A phenylalanine on one helix, next to an aspartate and near a cluster of arginines, marks this site on an antibiotic biosynthesis monooxygenase from Hyphomicrobiales. The binder is an antibody Fv.

Target: MIYVIATVHIHPGKRADFLEAARSVIAHTVKEEGCLSYDLTSSITEPNAFVFVERWASRDALAAHFDTPHLQEWRRVSADYVVDRKVEVIHPEKVEDL

Starting design: VH: QVQLQQPGAELVKPGASVKLSCKASGYTFTKYSMNWVKQRPGQGLEWIGNVLPKNGEANYNEKFKNKATLTVDTSSSTAYMQLSSLTSDDSAFYYCVRMYIMTFEYWGQGTLVTVSA VL: EIVMTQAAPSVPVTPGESVSISCRSSKSLLPDYDGYYVNWFLQRPGQSPQLLIYRASNRFSGVPDRFSGSGSETAFTLRTSRVEAEDVGVYYCMQSDQVPYTFGSGTKLELK

Modelled complex:
């Protein structure tokens, strides 16, 4: 099991367009084999900053996600809205419930 | 030992259709997308589209959405591209290409389609 | 769509020379965690293209270490040191950052 944290900054005034496109890719991605969760969050102090918080069963599941037509369409549509992004793949040592 | 086997040539008449095959071996067919590329002399290389064998989901270059139809047969590990309403502009080499993480790793040898007037 | 431009249609070379082939995208590509999605291919006469470099700078398995790739954003370069006779052919860059995937027009490496 792995986490992916994708931090995305959006051009001012493109927030609504970005969120509309994001709903589509989320709806398709949650159906993929090995997708455990796929959530988009927004920063309350940075109105143009968003974070995808993803959990994948394996690195292979994440690799398959990259080659799906819905992700490739997402990359095409969202390219005009995104200023920059930083994507991190996290291999946790341990996940504990509190 | 990934191999993508394509027929060497197809001779077809204008206005007809042709269905090109790409038989995959040496890997799990359903785990990788299959892409198709056109090459004409002097025109370079053009991406036609791709298909995900697991569910048949496809994406097309707008230039080819009314020309090409991409399908798969998972039981035979074979990808297909049907080209319709053939004209002389469709005379070209057509390659199948296996993609992994947005990278065209392995190419078939290509099928030369000749549309004879 | 993103246009990939290879400004030089051909480069004449003498065996043993170093050569660089340039490719420029019409839009700034955004890096992912794995780098920039630019691929370089060699097509030898009578053959299908073969992958040399993936994600702008990584050599594919079996590719000689005289080949290297570099670049960022809009400007990408393939370099081969000490050109050999088997390096003759047409070199293509391709972006796979966004569909439709697009290729450069090719740069032919020719022996003088």
């Amino acid at each position: 099991m792995i986490y992916v944290i994708a931090t995305v900054h959006i051009h001012p005034g493109k927030r609504a367009d970005f969120l509309e496109a994001a709903r589509s890719v989320i709806a398709h991605t949650v159906k993929e084999e090995g997708c455990l969760s796929y959530d988009l969050t927004s920063s309350i102090t940075e109105p143009n900053a968003f974070v995808f918080v993803e959990r994948w069963a394996s690195r292979d599941a994440l690799a398959a996600h990259f080659d799906t037509p819905h992700l490739q369409e997402w990359r095409r549509v969202s390219a005009d809205y995104v200023v920059d992004r930083k994507v991190e793949v996290i291999h946790p040592e341990k996940v504990e419930d509190l | 030992q990934v191999q993508l086997q394509q027929p060497g040539a197809e001779l077809v008449k204008p206005g007809a259709s042709v269905k090109l095959s790409c038989k995959a071996s040496g890997y799990t067919f359903t785990k990788y997308s299959m892409n198709w590329v056109k090459q004409r002399p002097g025109q370079g290389l053009e991406w036609i589209g791709n298909v995900l064998p697991k569910n048949g989901e496809a994406n097309y270059n707008e230039k080819f959405k009314n020309k090409a139809t991409l399908t798969v047969d998972t039981s035979s590990s074979t990808a297909y591209m049907q080209l319709s309403s053939l004209t002389s502009d469709d005379s070209a080499f057509y390659y199948c290409v296996r993609m992994y993480i947005m990278t065209f790793e392995y190419w078939g040898q290509g099928t030369l389609v000749t549309v004879s007037a | 769509e993103i246009v990939m431009t290879q400004a030089a249609p051909s480069v004449p070379v003498t065996p043993g020379e170093s050569v660089s082939i340039s490719c420029r995208s019409s839009k700034s590509l955004l890096p992912d965690y794995d780098g920039y999605y630019v691929n370089w291919f060699l097509q030898r006469p009578g053959q299908s293209p073969q992958l040399l470099i993936y994600r702008a700078s990584n050599r594919f398995s079996g590719v000689p270490d005289r080949f290297s790739g570099s670049g960022s954003e809009t400007a990408f370069t393939l370099r081969t040191s000490r050109v050999e006779a088997e390096d003759v052919g047409v070199y293509y860059c391709m972006q796979s950052d966004q569909v439709p995937y697009t290729f450069g027009s090719g740069t032919k490496l020719e022996l003088k």

H: and L: mark the binder's heavy and light chains, each numbered sequentially rather than by an antibody scheme. Unprefixed residues, such as that phenylalanine, Phe66, are the target's. All structures and outcomes here are computed, and none has been tested by experiment. Each mutant is made from, and compared with, the best design so far, the incumbent.

## Mutant 1

Can you say whether H:Tyr100→Asp/L:Tyr33→Ala/L:Asp34→Glu raises binding?

Prediction: It doesn't; it lowers it sharply. H:Asp100 trades packing on Ala63 for a salt bridge with Arg59, and position L:34 still makes no steady contact. L:Tyr33 hydrogen-bonds to Arg59 and covers Phe66, Val87 and Val89, whereas alanine reaches only Lys86. The pose shifts, perhaps for want of those rings.

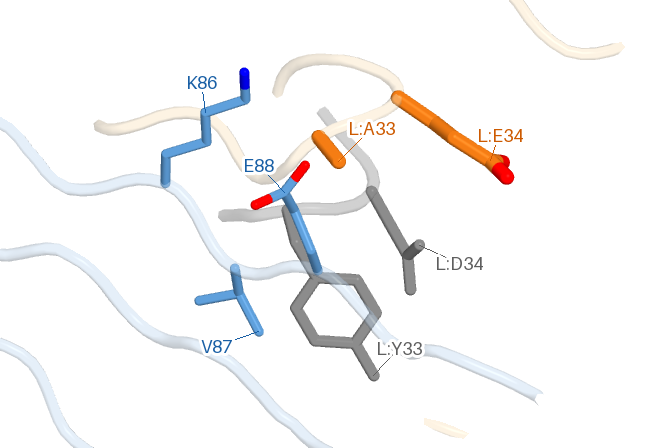
L:Tyr33→Ala/L:Asp34→Glu near Lys86, Val87 and Glu88, with the old binder overlaid on the new pose (old side chains gray, new orange, target blue). In every panel, a dashed line is a polar contact in that particular model; the text goes by what most predictions agree on, which may be fewer bonds.

## Mutant 2

What does H:Met102→Phe/L:Val99→Thr/L:Tyr101→Trp do to binding?

Prediction: It weakens binding. H:Phe102 reaches Phe66 but drops the backbone hydrogen bond to Asp67. L:Thr99 loses valine's packing on Arg76, and L:Trp101 rests against Gln72 without tyrosine's hydrogen bond. The added ring contacts apparently cannot repay these losses.

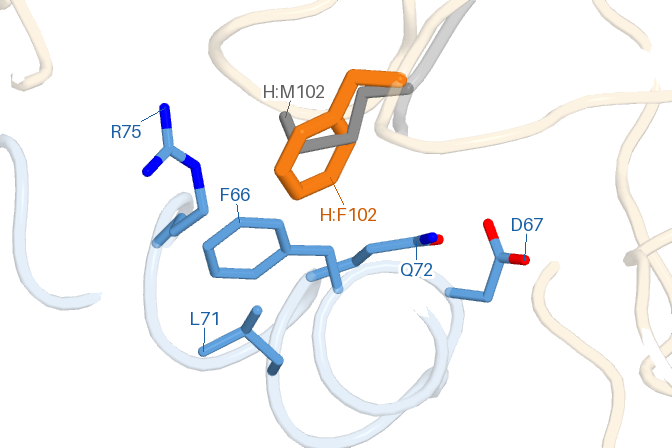
H:Met102→Phe with Phe66, Asp67 and Arg75.

## Mutant 3

Does H:Glu57→Met/L:Leu30→Thr/L:Asp97→Leu undermine what the incumbent already does well?

Prediction: Yes, severely. The substitutions remove the carboxylates that engage His70 and Arg75, along with a leucine lying against Val82. The complex cannot be placed reliably, so new contacts offer no explanation.

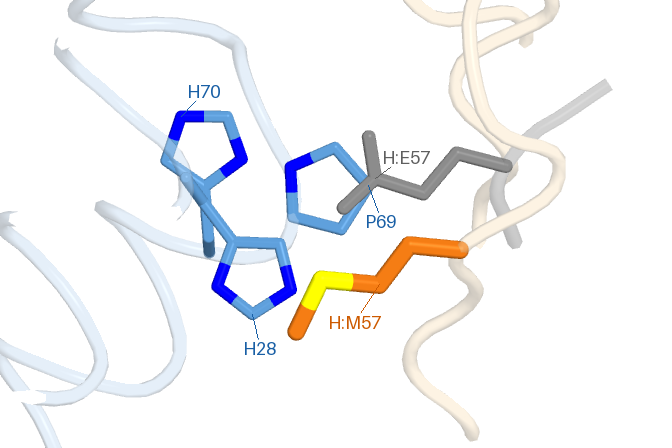
H:Glu57→Met with His28, Pro69 and His70.

## Mutant 4

Will H:Ile101→Tyr/L:Asp32→Gly/L:Asp97→Ser raise binding?

Prediction: It won't; binding is about flat. H:Tyr101 preserves isoleucine's contacts with Ala63, Phe66 and Asp67. Both aspartates surrender their salt bridges to Arg75, though L:Ser97 keeps the backbone hydrogen bond. Those bridges may be dispensable, or offset by gains such as H:Tyr100 bonding to Asp60.

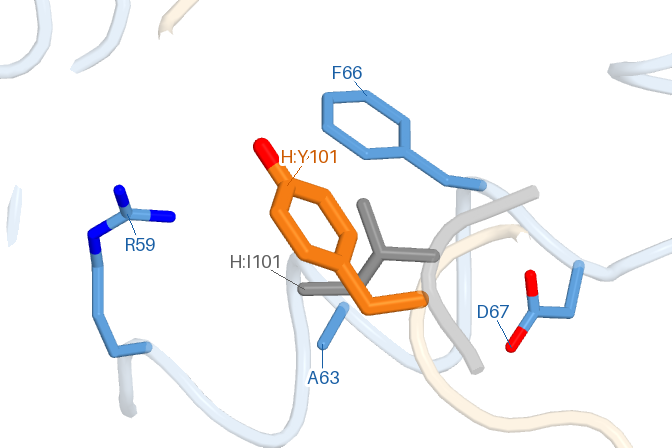
H:Ile101→Tyr with Ala63, Phe66 and Asp67.

## Mutant 5

How does H:Glu57→Met/H:Ile101→Asn affect binding?

Prediction: It weakens binding greatly. Methionine lies against His28, Pro69 and His70 but lacks glutamate's hydrogen bonds to His70. Polar H:Asn101 lets go of Phe66, and the H:Lys54 salt bridge to Glu33 disappears. Both substitutions plausibly mismatch their surroundings.

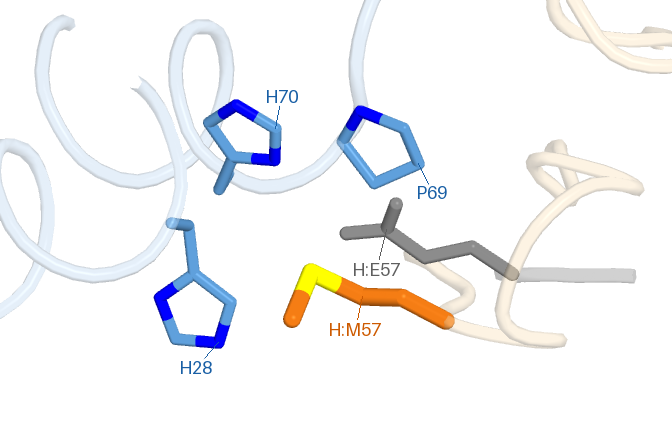
H:Glu57→Met beside His28, Pro69 and His70.

## Mutant 6

Does H:Tyr100→His/L:Asp32→Glu undercut the incumbent's strengths?

Prediction: Yes, it undercuts them. The longer L:Glu32 bridges to Arg85 as well as Arg75, but histidine only grazes Ala63, where tyrosine packs. The smaller, more polar ring is the likelier cost.

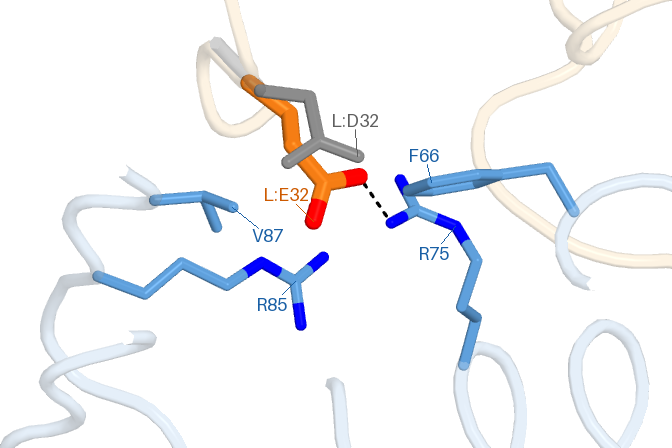
L:Asp32→Glu with Arg75 and Arg85.

## Mutant 7

Can you say whether H:Glu57→Gln/H:Tyr100→Arg raises binding?

Prediction: It doesn't; it lowers it. Glutamine stays on Pro69 but loses the hydrogen bonds to His70, suggesting that glutamate's charge matters as well as its shape. Arginine merely brushes Ala63 and the nearby Asp60 and Asp67, forming no salt bridge.

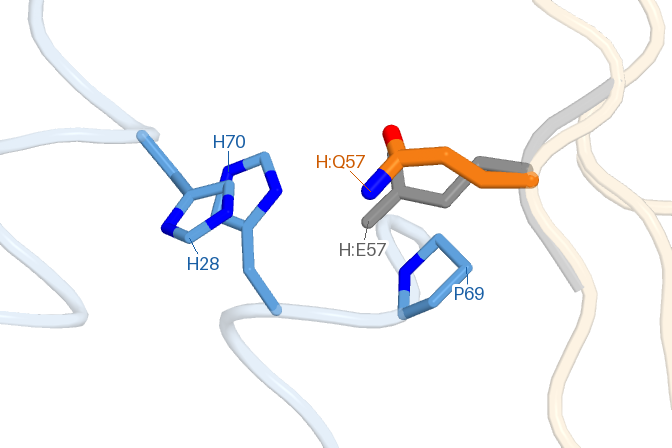
H:Glu57→Gln with Pro69 and His70.

## Mutant 8

What does L:Leu30→Tyr/L:Asp32→Glu do to binding?

Prediction: Nothing notable; binding holds steady. L:Tyr30 gives up leucine's contact with Val82 and hardly meets Arg85, while L:Glu32 again pairs with Arg75 and Arg85. Glutamate seems tolerable here, which points further toward histidine as the cost in mutant 6.

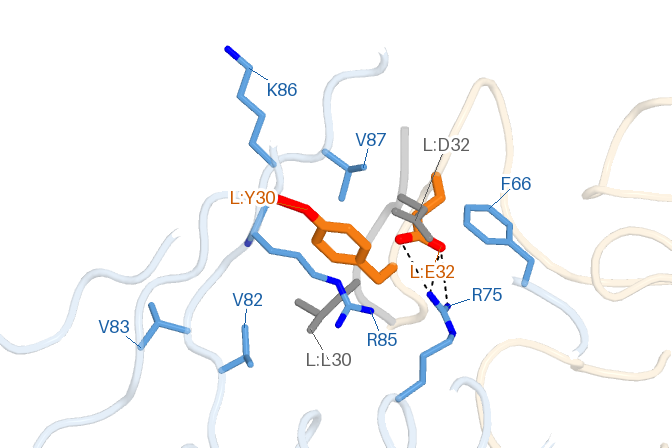
L:Leu30→Tyr/L:Asp32→Glu with Arg75, Val82 and Arg85.

## Mutant 9

Does H:Met99→Gly/H:Tyr100→Glu/H:Ile101→Leu undermine the incumbent's hold?

Prediction: Yes, badly. In this stretch of CDR-H3, glycine forfeits methionine's packing on Asp67, and glutamate trades contact with Ala63 for a probably repulsive approach to Asp60. Leucine still covers Ala63 and Phe66 but loses the backbone hydrogen bond to Asp67.

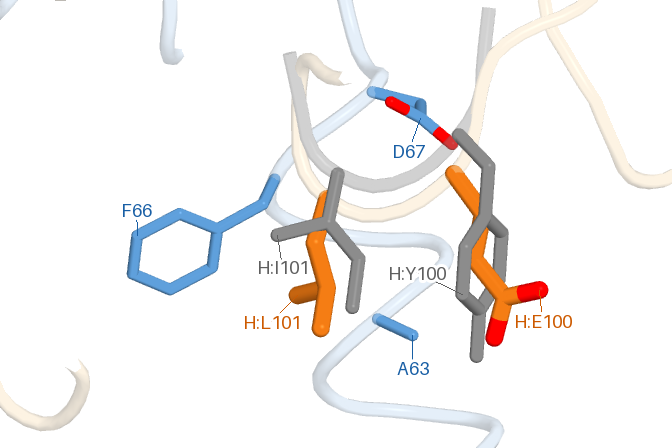
H:Tyr100→Glu/H:Ile101→Leu with Ala63, Phe66 and Asp67.

## Mutant 10

Will L:Tyr33→Arg/L:Tyr101→Pro raise binding?

Prediction: It won't; binding falls steeply. No dependable pose emerges, so explanations are guesses. Arginine may be unwelcome where tyrosine meets Arg59 and Phe66, and proline has no hydroxyl to offer Gln72.

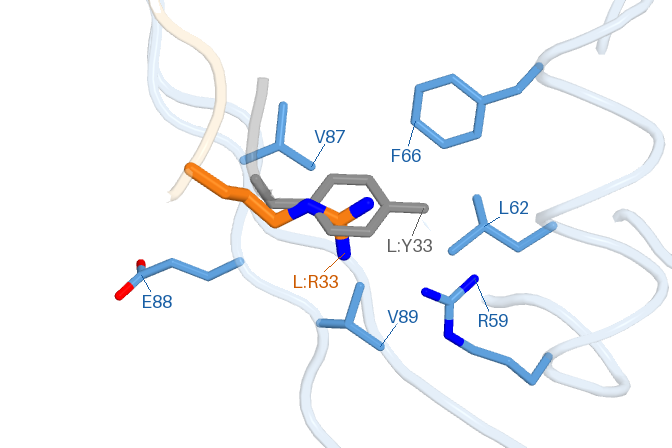
L:Tyr33→Arg with Arg59, Phe66 and Val87.

## Mutant 11

How does H:Glu57→Asp/L:Asp32→Ala/L:Tyr33→Asp affect binding?

Prediction: It weakens binding greatly. H:Asp57 keeps the charge but seems too short to reach His70. L:Ala32 abandons Arg75, and L:Asp33 only skims Val87, leaving the greasy patch that tyrosine covers.

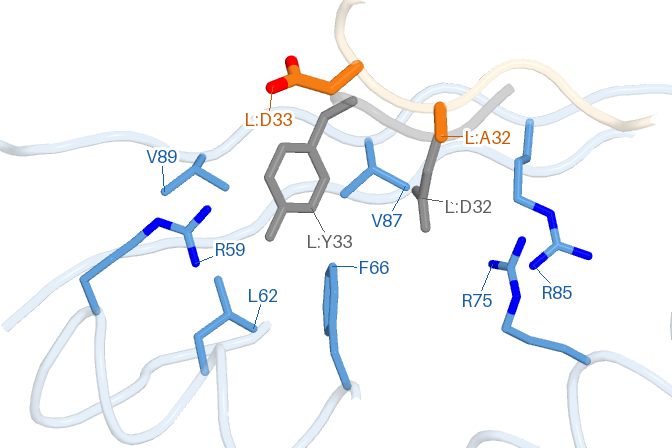
L:Asp32→Ala/L:Tyr33→Asp with Phe66, Arg75 and Val87.

## Mutant 12

Does L:Tyr37→Phe/L:Gln98→Leu/L:Tyr101→Pro undercut what the incumbent does well?

Prediction: Yes, severely. The original residues respectively graze Phe66 and Arg75, pack against Arg76 and hydrogen-bond to Gln72; their replacements cannot be placed with confidence. Proline, shared with mutant 10, may distort CDR-L3, though it is never tested alone.

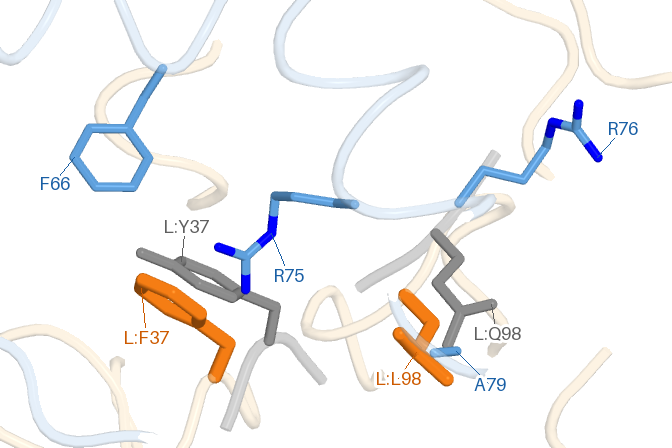
L:Tyr37→Phe/L:Gln98→Leu with Phe66, Arg75 and Arg76.

## Mutant 13

Can you say whether H:Met102→Leu/L:Tyr37→Phe raises binding?

Prediction: It does. Leucine moves the packing from Arg75 to Phe66 and, unlike phenylalanine in mutant 2, retains the backbone hydrogen bond to Asp67. Without its hydroxyl, the L:37 ring settles against Phe66 and Arg75. A snugger nonpolar fit probably helps, even though H:Ile101 slips off Phe66. Both substitutions enter the incumbent.

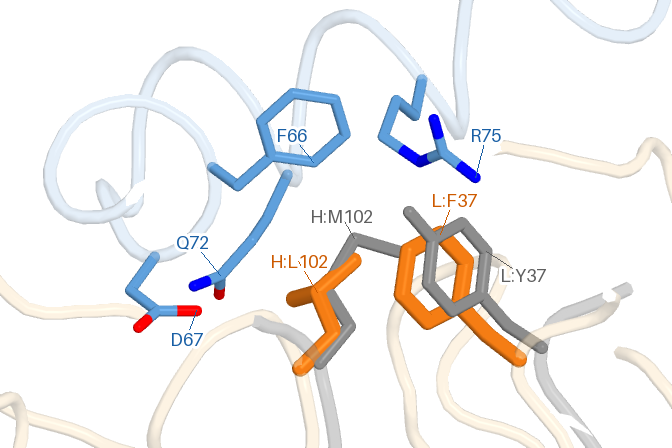
H:Met102→Leu/L:Tyr37→Phe with Phe66, Asp67 and Arg75.

## Mutant 14

What does L:Asp32→Glu/L:Tyr33→Thr/L:Asp97→Gly do to binding?

Prediction: It weakens binding. In the new incumbent, L:Asp32 reaches Phe66, Arg75 and Arg85; glutamate keeps only Arg75. Threonine swaps packing on Phe66 for a hydrogen bond to the Val87 backbone, and glycine keeps its backbone bond to Arg75 without the salt bridge. Uncovering Phe66 may be the main cost.

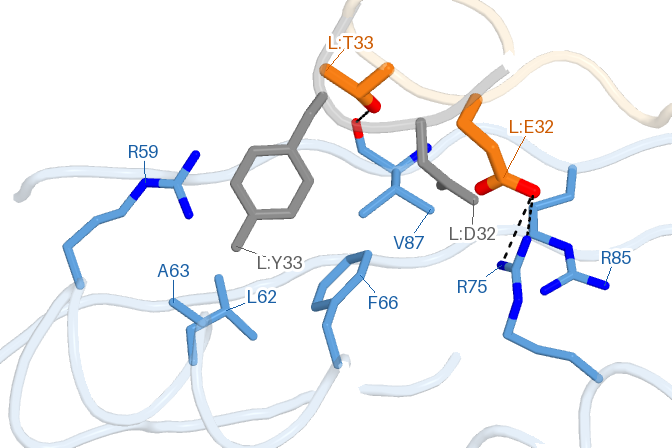
L:Asp32→Glu/L:Tyr33→Thr with Phe66, Arg75 and Val87.

## Mutant 15

Does H:Ser33→Val/H:Tyr100→Phe/L:Val99→Ile undermine the incumbent's strengths?

Prediction: No, it builds on them. Valine packs against Asp67, which serine scarcely reaches. Phenylalanine stays on Ala63, and isoleucine on Gln72 and Arg76. H:Ile101 also regains Phe66, and H:Leu102 reaches Arg75. These modest nonpolar changes seem to tighten the fit together, and all three are carried forward.

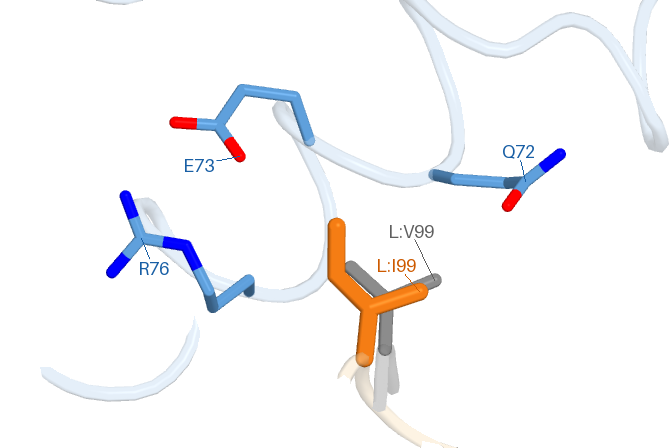
L:Val99→Ile with Gln72, Glu73 and Arg76.

## Mutant 16

Will H:Leu52→Arg/H:Glu57→Phe/H:Leu102→Thr raise binding?

Prediction: It won't; binding drops sharply. Arginine leaves Pro69 for Thr68 and hydrogen bonds to the Ala64 and Asp67 backbone. Phenylalanine keeps Pro69 but loses His70. Threonine retains the backbone bond to Asp67 yet seems too small to cover Phe66 and Arg75.

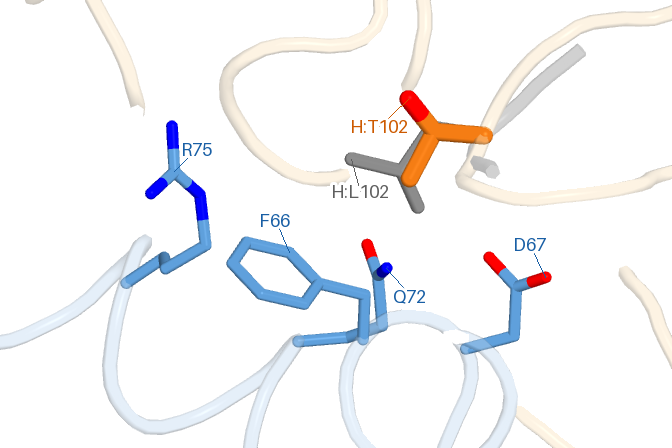
H:Leu102→Thr with Phe66, Asp67 and Arg75.

## Mutant 17

How does H:Asn55→Asp/L:Leu30→Gln/L:Asp34→Gly affect binding?

Prediction: It strengthens binding. L:Leu30 has no steady contact in this incumbent, whereas L:Gln30 hydrogen-bonds to Arg75 through its backbone. Positions H:55 and L:34 lack steady contacts before and after. Glycine might let CDR-L1 adjust, but the contacts cannot apportion credit. All three substitutions are kept.

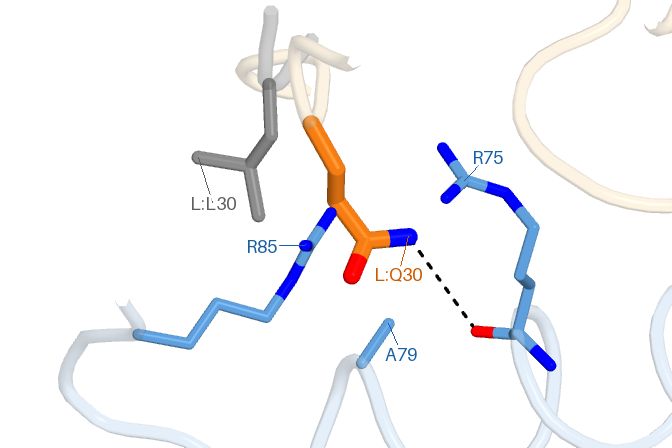
L:Leu30→Gln with Arg75, Ala79 and Arg85.

## What this target wants

The best design combines mutants 13, 15 and 17, and is predicted to bind far better than the start.

Final design: VH: QVQLQQPGAELVKPGASVKLSCKASGYTFTKYVMNWVKQRPGQGLEWIGNVLPKDGEANYNEKFKNKATLTVDTSSSTAYMQLSSLTSDDSAFYYCVRMFILTFEYWGQGTLVTVSA VL: EIVMTQAAPSVPVTPGESVSISCRSSKSLQPDYGGYFVNWFLQRPGQSPQLLIYRASNRFSGVPDRFSGSGSETAFTLRTSRVEAEDVGVYYCMQSDQIPYTFGSGTKLELK

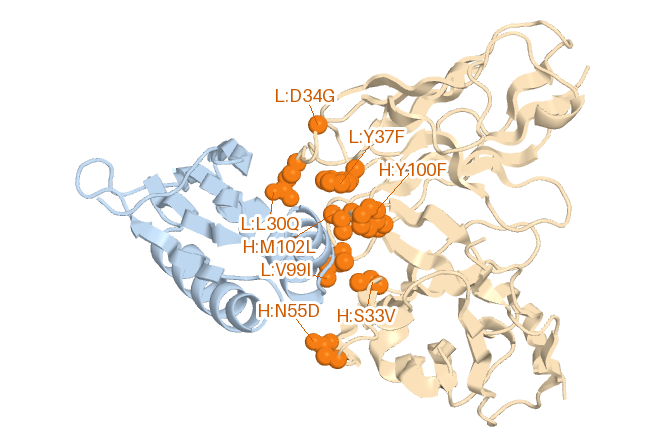
The final complex, target pale blue and binder pale orange, with side chains that differ from the start as orange spheres.

The predictions favor nonpolar packing around Ala63, Phe66 and the Arg75 side chain, supplied by H:Phe100, H:Ile101, H:Leu102, L:Tyr33 and L:Phe37. Asp67 takes backbone hydrogen bonds from H:101 and H:102, with H:Val33 and H:Met99 packed alongside.

Around that core, they favor H:Glu57 at His70, L:Tyr101 hydrogen-bonded to Gln72, and L:Ile99 against Gln72 and Arg76. Arg75 takes backbone bonds from L:30 and L:97 and salt bridges from L:Asp32 and L:Asp97, though one mutant loses both bridges at no net cost.

They disfavor charged or more polar replacements at H:100, small or polar ones at H:101 and H:102, proline at L:101, and replacing H:Glu57 or L:Tyr33. Because every mutant combines substitutions, these preferences remain inferences.